# Substitutions in an antibody Fv against a HicB-like antitoxin

The target was a bacterial protein containing a HicB-like antitoxin domain.

Target sequence: MKTLNDYMKMSYRMEIVEDKDEGGYVVSYPDLPGCITCGKTIEDAVVNAVDAKKAWIEAALEEGIEIHEPDNLEDYLQMSSTFLHC

Starting Fv, numbered sequentially along each chain: VH: QVQLVQSGAEVKKPGASVKVSCKASGYTSTDAIVNWMRQAPGQGLEWMGWIYVNDDSTKYADKFQGRVTFTLDTSISTAYMELSRLRSDDTAVYYCARRDLLDRAREYWGQGTLVTVSS VL: DVVMTQSPLSLPVTLGQPASISCRSSQSLLNDKGNNLLHWYLQKPGQSPQLLIYKASNRASGVPDRFSGSGSGTDFTLKISRVEAEDVGVYYCMQYRQFPFTFGQGTKLEIK

Predicted starting complex, target first:
Amino acid sequence: MKTLNDYMKMSYRMEIVEDKDEGGYVVSYPDLPGCITCGKTIEDAVVNAVDAKKAWIEAALEEGIEIHEPDNLEDYLQMSSTFLHC
Amino acid sequence: QVQLVQSGAEVKKPGASVKVSCKASGYTSTDAIVNWMRQAPGQGLEWMGWIYVNDDSTKYADKFQGRVTFTLDTSISTAYMELSRLRSDDTAVYYCARRDLLDRAREYWGQGTLVTVSS
Amino acid sequence: DVVMTQSPLSLPVTLGQPASISCRSSQSLLNDKGNNLLHWYLQKPGQSPQLLIYKASNRASGVPDRFSGSGSGTDFTLKISRVEAEDVGVYYCMQYRQFPFTFGQGTKLEIK
Repeated sequence: MKTLNDYMKMSYRMEIVEDKDEGGYVVSYPDLPGCITCGKTIEDAVVNAVDAKKAWIEAALEEGIEIHEPDNLEDYLQMSSTFLHC
Repeated sequence: QVQLVQSGAEVKKPGASVKVSCKASGYTSTDAIVNWMRQAPGQGLEWMGWIYVNDDSTKYADKFQGRVTFTLDTSISTAYMELSRLRSDDTAVYYCARRDLLDRAREYWGQGTLVTVSS
Repeated sequence: DVVMTQSPLSLPVTLGQPASISCRSSQSLLNDKGNNLLHWYLQKPGQSPQLLIYKASNRASGVPDRFSGSGSGTDFTLKISRVEAEDVGVYYCMQYRQFPFTFGQGTKLEIK
């Protein structure tokens, strides 16, 4: 059984969409349905999204809701000729 | 304030099925879990399972696996519990209870639905 | 299944006096983050159950501060510092550490 810390180490993709009508940015995790948040700036939205991911996974583990794992990051990066060094 | 209103009492014969509804009012969040419990007359509480509103996934206690089905109609904010092949020991008050996944301090219960199974 | 054992099963108390209810589980309810996955409920006469304490020690919204929960692992306690008439009913502990979720037998609190 995987723990909260195990899931927090996994590479879940974020999708960030600017809401030009209402302003700000909406962030969702394609592989964690229901884990959605927002922020006034991209920076705030990403910070809020990381906090939301942690809270959502903790709650899901406690209730026994299935948590889907993300696609393998290395498989995704192999579709690109670029190496990322962060 | 959130309220859960359940369907009315039912009298059933052994072998029949019953479907209990649980309608939420004053509710806007879809990231919630609905638990179903029952309580036989003069007895304690028994957990039957839950349904996750966001994706309709379900978990049933093994005792009820194969006889119980939870469903949702999100257009009318209603959860359903159907129990089949009823026996006399299924006579109980059935409760739904709803909790938003991230609001741990609040849990809302329906008023209960008496299901009586007798020949 | 995780067995939840409450004691006492019947608890007569004089108004204004403290009350204490014990709940023991057959297995630890502690998760990897250090949370105890146990709730306390009160079912007043003729009513649905209501959440009193979540995760062993946290009061639910609207619950008076005379209610407190404590304990860890397999031993848990609900305390009422001064019993009021509105506290009459049956108290249940419930574990949600493992499926199926299970309740204790209940403790009936009465004013003597």

All structures and binding changes described here were predicted by computation, not observed in experiments.

## CDR-H1 and the two CDR3 loops

Step 1 combined heavy-chain D31→V + I33→K. D31 had formed a hydrogen bond with target W56, and I33 had rested against target E63 and I65. The pair was flagged for a possible large loss of affinity. The variant could not be placed reliably on the target, so no contacts explained the loss, and neither substitution could be blamed alone. The starting design remained the current lead.

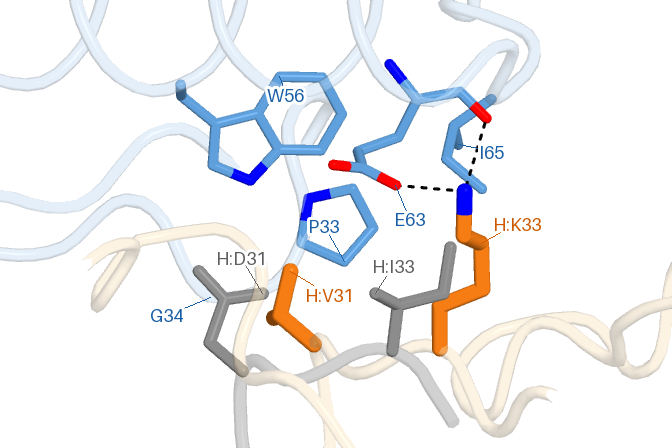
Heavy-chain D31→V + I33→K, with old side chains in gray, new ones in orange, and target P33, G34, W56, E63 and I65 in blue. Each close-up shows one of several predicted models, with close polar atoms joined by dashes; the text counts only contacts that most of the models share.

Step 2 made light-chain F101→H, replacing a ring that only grazed target E63. According to the model, this probably raised affinity greatly, and the variant became the current lead. The histidine made no lasting target contact itself. However, heavy-chain R104 gained packing against target E63 and light-chain K55 against target E62, while heavy-chain W50 and light-chain F99 lost theirs against target G64. A polar side chain may have suited this acidic neighborhood better than a phenyl ring.

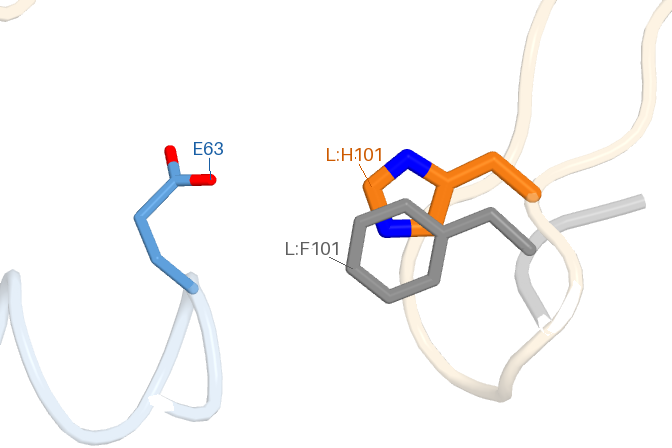
Light-chain F101→H, shown with target E63.

Step 3 paired heavy-chain R99→S + L101→Y. R99 had only brushed target E63, whereas L101 had nestled against target W56, A59 and I65. The variant was expected to be far less able to bind and was set aside. No dependable pose emerged. Tyrosine may have been too large for the leucine's nonpolar site, but removing a positive charge near a glutamate could also have mattered.

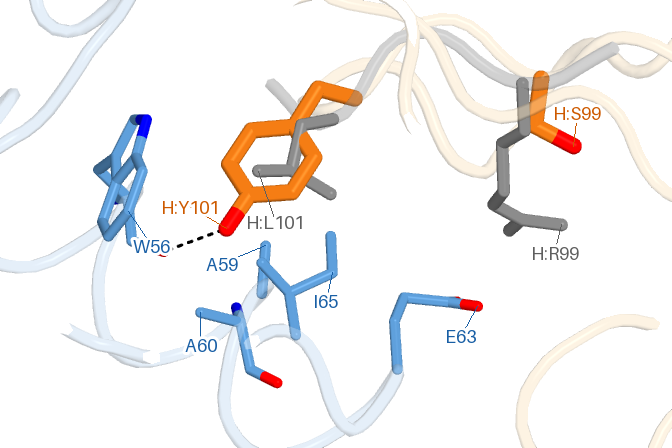
Heavy-chain R99→S + L101→Y, shown with target W56, A59, E63 and I65.

Step 4 introduced heavy-chain D31→A. In the current lead, the aspartate lay against target G34 and hydrogen-bonded to target W56. The substitution appeared beneficial to predicted binding and was carried forward. Alanine kept the G34 contact and gave up the hydrogen bond. Partly burying a carboxylate strips away its water, and that cost may have exceeded what one hydrogen bond returned.

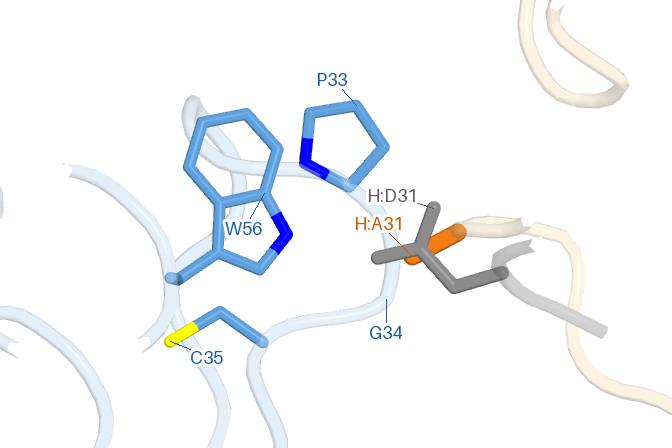
Heavy-chain D31→A, shown with target P33, G34, C35 and W56.

## CDR-L3 and the target's glutamates

Step 5 tried light-chain H101→N, where the histidine had at most a marginal contact with target E63. The modelled hold on the target stayed about as it was, and the current lead kept histidine. Asparagine made no steady target contact, and heavy-chain I33 lost its packing against target I65. The similar results for two polar residues suggested that the earlier gain owed more to removing phenylalanine than to any special property of histidine.

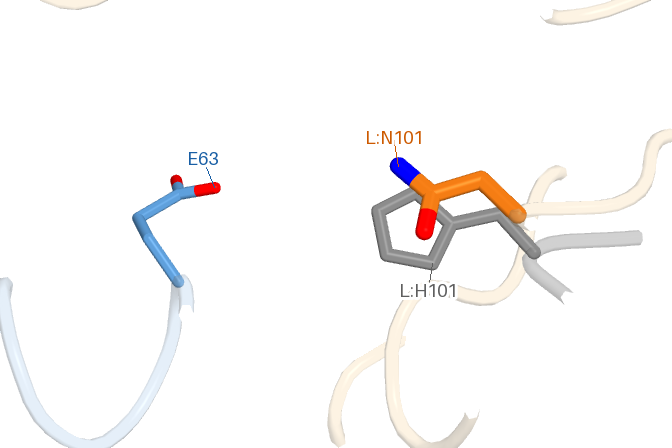
Light-chain H101→N, shown with target E63.

Step 6 made light-chain Y96→S, removing a ring that leaned on target E62. The prediction flagged it as possibly neutral for affinity, and it was not adopted. Serine scarcely reached E62, so the ring's contact seemed to contribute little.

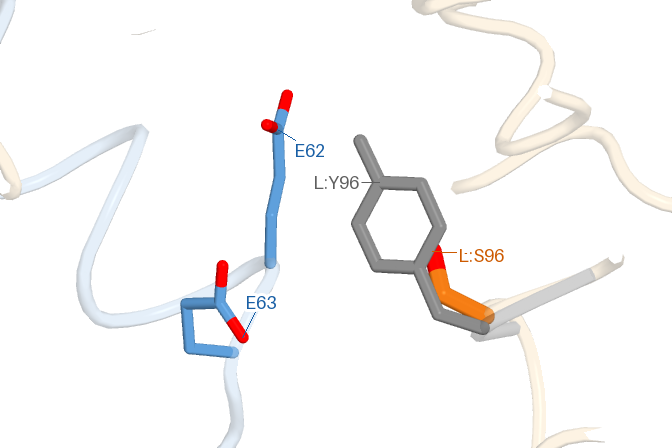
Light-chain Y96→S, shown with target E62 and E63.

## The heavy-chain loops around target P33 and I65

Step 7 introduced heavy-chain I33→Q at a position that packed against target E63 and I65. By the model's estimate, this probably lowered affinity, and isoleucine stayed. Glutamine still lay against E63 and added a hydrogen bond to it, but no longer touched I65. Heavy-chain R104 also gained a salt bridge to target E62. The new polar contacts apparently did not make up for the fit of a compact nonpolar side chain.

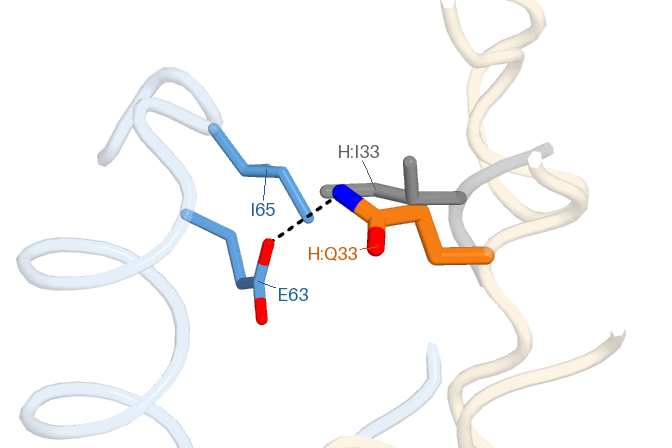
Heavy-chain I33→Q, shown with target E63 and I65.

Step 8 combined heavy-chain W50→L + N54→Y. In the current lead, W50 skimmed target E63, G64 and I65, and N54 rested on target P33. The variant was predicted to be much less able to bind and was dropped. Leucine retained only a faint contact with E63, tyrosine stayed against P33, and heavy-chain R104 gained a salt bridge to target E62. Loss of the broad tryptophan ring was a plausible cause, although the tyrosine's share could not be separated.

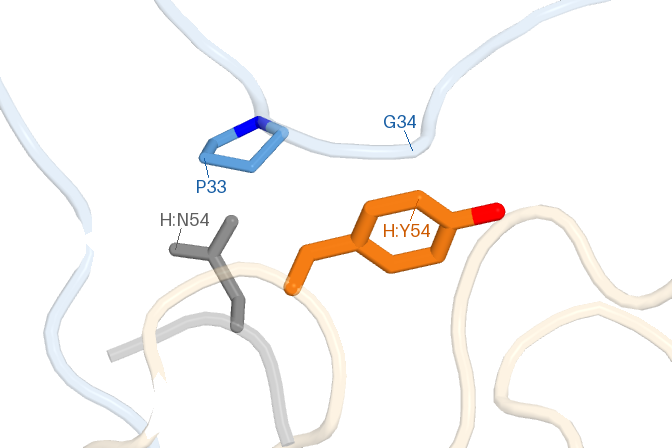
Heavy-chain N54→Y, shown with target P33 and G34.

Step 9 made heavy-chain Y52→I, exchanging a ring that lay against target I65. This appeared highly detrimental to computed binding, and tyrosine was retained. Isoleucine still reached I65, but light-chain N35 lost its hydrogen bonds to target E58 and E62, and heavy-chain D55 came near the like charge of target E66. New contacts from heavy-chain W50 to target E63 and heavy-chain R104 to target E62 did not compensate. The tyrosine may have helped to seat the whole Fv.

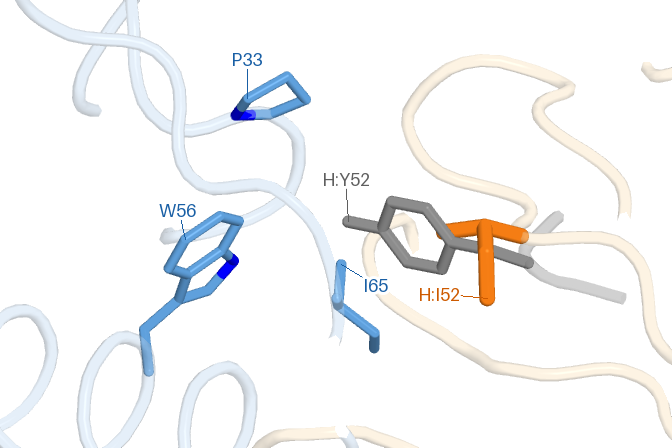
Heavy-chain Y52→I, shown with target P33, W56 and I65.

Step 10 paired heavy-chain Y52→A + L101→H. Both original residues had touched target I65, and L101 had also met target W56 and A59. The predicted hold was far looser than that of the current lead, which stayed in place. There was no trustworthy pose to inspect. Both substitutions probably reduced the nonpolar cover around I65, but their individual effects were unresolved.

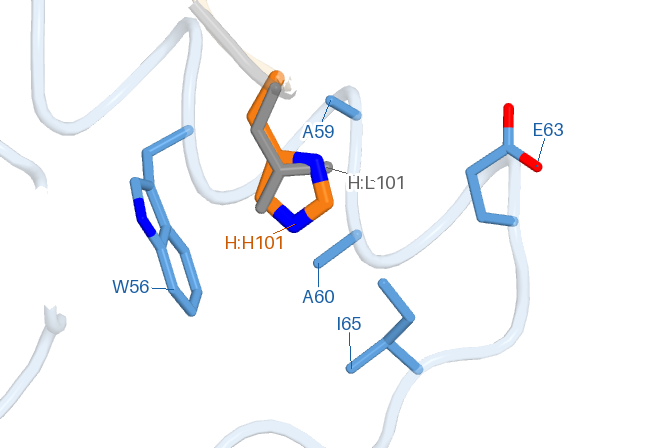
Heavy-chain L101→H, shown with target W56, A59, A60 and I65.

Step 11 tried heavy-chain N54→V, where asparagine sat against target P33. The model flagged it as possibly making no difference to affinity, and it was not kept. Valine touched both P33 and target G34, so a wider contact here brought no evident advantage.

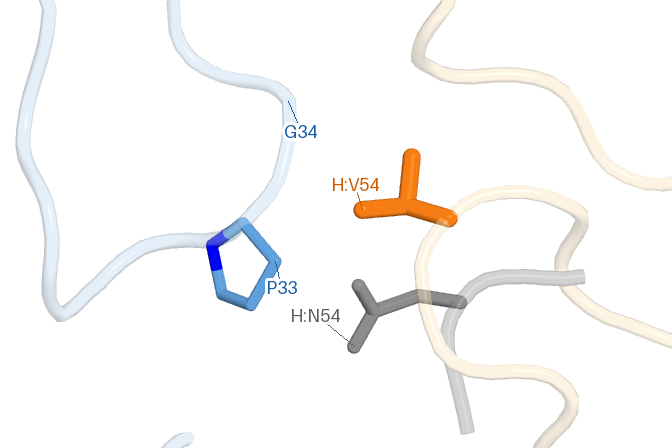
Heavy-chain N54→V, shown with target P33 and G34.

Step 12 introduced heavy-chain I33→W, again replacing the isoleucine against target E63 and I65. The calculation indicated that this probably lowered affinity sharply, and the current lead was unchanged. Tryptophan packed against E63 alone, while heavy-chain R104 gained a salt bridge to target E62. Like glutamine, it missed I65, which suggested that the site depended on shape as well as hydrophobicity.

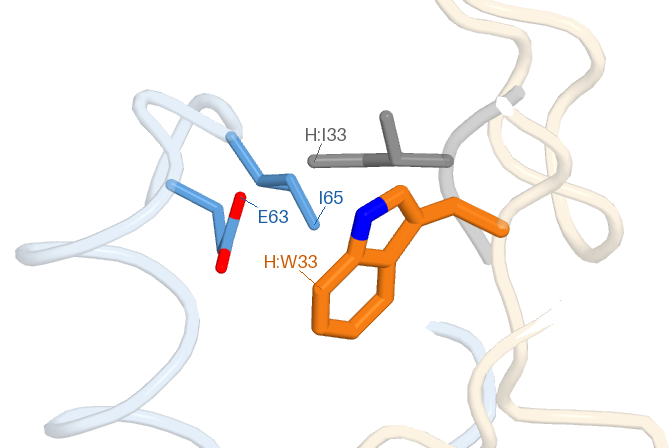
Heavy-chain I33→W, shown with target E63 and I65.

Step 13 made heavy-chain W50→T, removing the ring that lightly touched target E63, G64 and I65. The resulting Fv was expected to be far less able to bind and was discarded. Its position on the target was too uncertain for contacts to be assigned. The tryptophan may have filled space or supported neighboring loops in a way that threonine could not.

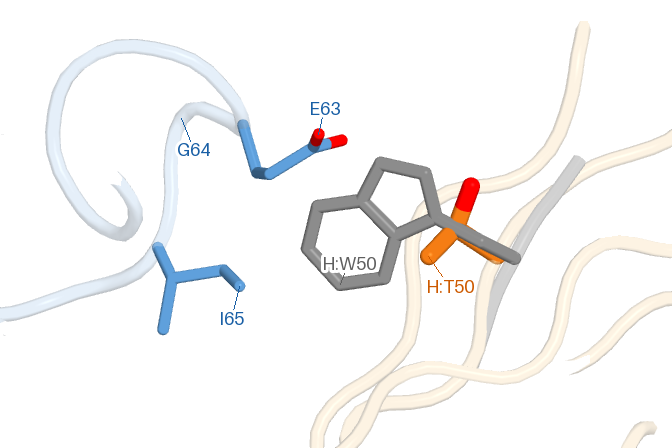
Heavy-chain W50→T, shown with target E63, G64 and I65.

Step 14 tested heavy-chain W50→N against the same lightly contacted stretch of the target. It appeared detrimental to modelled binding, and tryptophan stayed. Asparagine held no steady target contact. Heavy-chain K59 gained a hydrogen bond to the backbone of target G64, while heavy-chain D55 approached the negative charge of target E66. Every variant with a smaller residue at this position had fared worse, consistent with a structural role for the large ring.

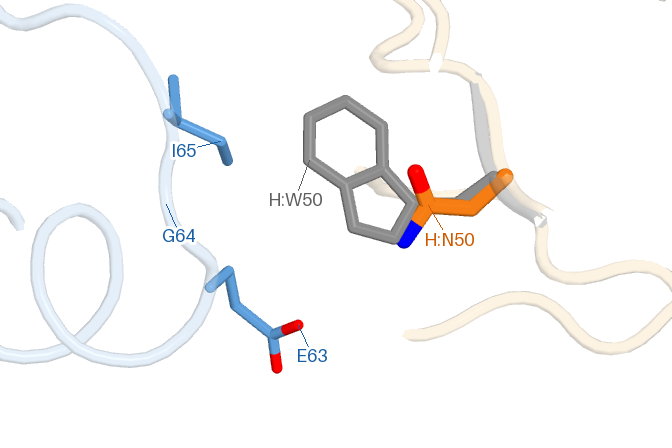
Heavy-chain W50→N, shown with target E63, G64 and I65.

## CDR-L1 and the contacts with target P33 and G34

Step 15 combined heavy-chain A31→M + light-chain L37→K. The alanine had lain against target G34 and the leucine against target E62. The computed hold became much looser, and neither substitution was retained. No reliable complex was obtained, so the cause remained open. Methionine might have crowded the target loop, or lysine might have been poorly accommodated despite the nearby glutamate.

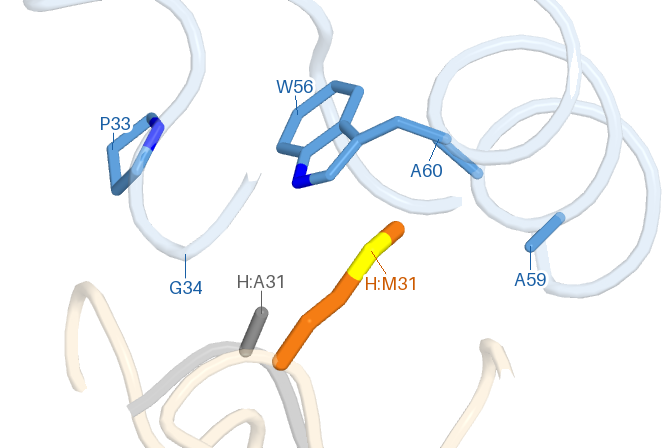
Heavy-chain A31→M, shown with target P33, G34 and W56.

Step 16 combined heavy-chain N54→A + light-chain K33→N. In the current lead, the asparagine rested on target P33 and the lysine on target L4. The pair was flagged for a possible gain in predicted affinity, and this variant became the current lead. Heavy-chain A54 kept the proline contact, while light-chain N33 only grazed target L4, E58 and L61. Heavy-chain Y52 now also packed against target P33, and heavy-chain R104 formed a salt bridge with target E62. Alanine may have made room for the tyrosine, but neither substitution was tested alone, so the credit belonged to the pair.

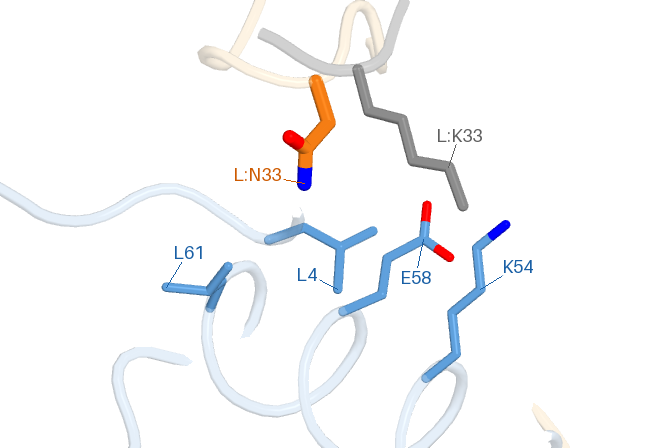
Light-chain K33→N, shown with target L4, K54, E58 and L61.

## The CDR3 loops along the target helix

Step 17 made heavy-chain L102→Y, where leucine lay across target A55 and W56. According to the model, this probably left affinity about the same, and leucine was kept. Tyrosine preserved both contacts and extended to target A52. The site seemed to have room for a ring without rewarding it.

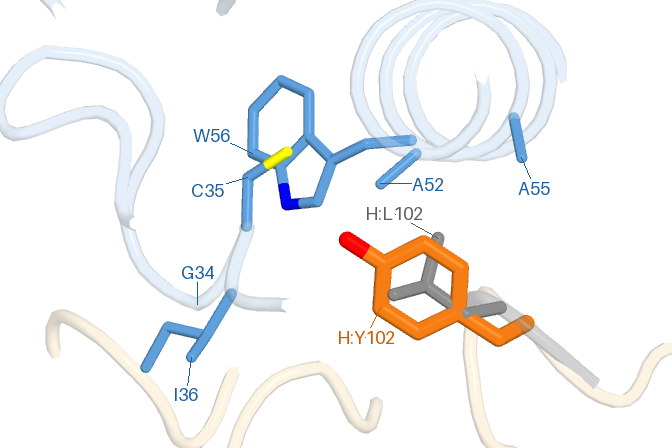
Heavy-chain L102→Y, shown with target I36, A52, A55 and W56.

Step 18 introduced light-chain F99→Y at a ring that rested on target G64. The variant was expected to bind about as well as the current lead and was not adopted. Tyrosine formed a hydrogen bond to the backbone of target E63 in place of the G64 packing, apparently an even exchange.

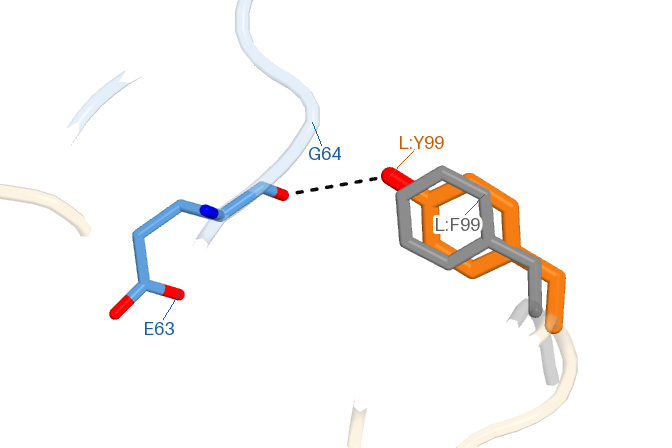
Light-chain F99→Y, shown with target E63 and G64.

## The interface as a whole

The best design was the variant from step 16, carrying heavy-chain D31→A + N54→A and light-chain K33→N + F101→H. It was predicted to bind far better than the starting Fv, and its interface was modelled with confidence.

Final sequence: VH: QVQLVQSGAEVKKPGASVKVSCKASGYTSTAAIVNWMRQAPGQGLEWMGWIYVADDSTKYADKFQGRVTFTLDTSISTAYMELSRLRSDDTAVYYCARRDLLDRAREYWGQGTLVTVSS VL: DVVMTQSPLSLPVTLGQPASISCRSSQSLLNDNGNNLLHWYLQKPGQSPQLLIYKASNRASGVPDRFSGSGSGTDFTLKISRVEAEDVGVYYCMQYRQFPHTFGQGTKLEIK

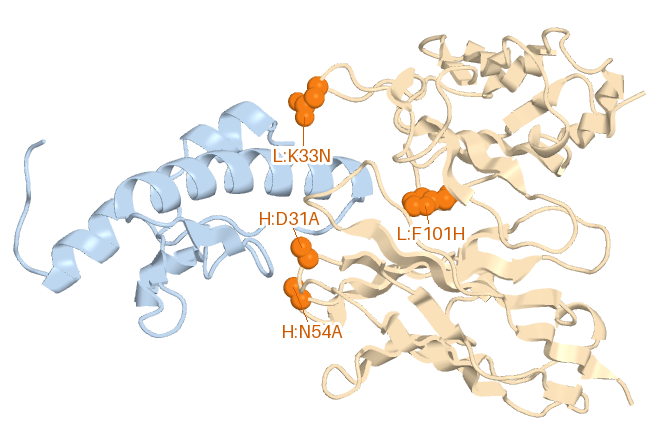
The whole final complex, with the target in pale blue, the binder in pale orange and the side chains that differ from the start as orange spheres.

The predictions favored a closely fitted nonpolar surface over target W56, A59 and I65, supplied by heavy-chain W50, Y52 and L101, with heavy-chain I33 alongside. Single substitutions supported keeping the aromatic rings at positions 50 and 52 and a compact, branched hydrophobic residue at 33. The case for L101 rested on its contacts and on paired substitutions only.

Target E58, E62 and E63 were met by positive charges from heavy-chain R104 and light-chain K55 and by hydrogen bonds from light-chain N35, although none of these binder residues was varied. Nearby, the model preferred a polar residue to phenylalanine at light-chain 101. Against target P33 and G34, it favored alanine at heavy-chain 31 and, together with light-chain N33, at heavy-chain 54.

Heavy-chain 102 and light-chain 96 and 99 tolerated the substitutions tried. The changes to avoid, according to the predictions, were shrinking heavy-chain W50, removing the ring of heavy-chain Y52, and placing a polar or bulky residue at heavy-chain 33, even one that offered a new hydrogen bond.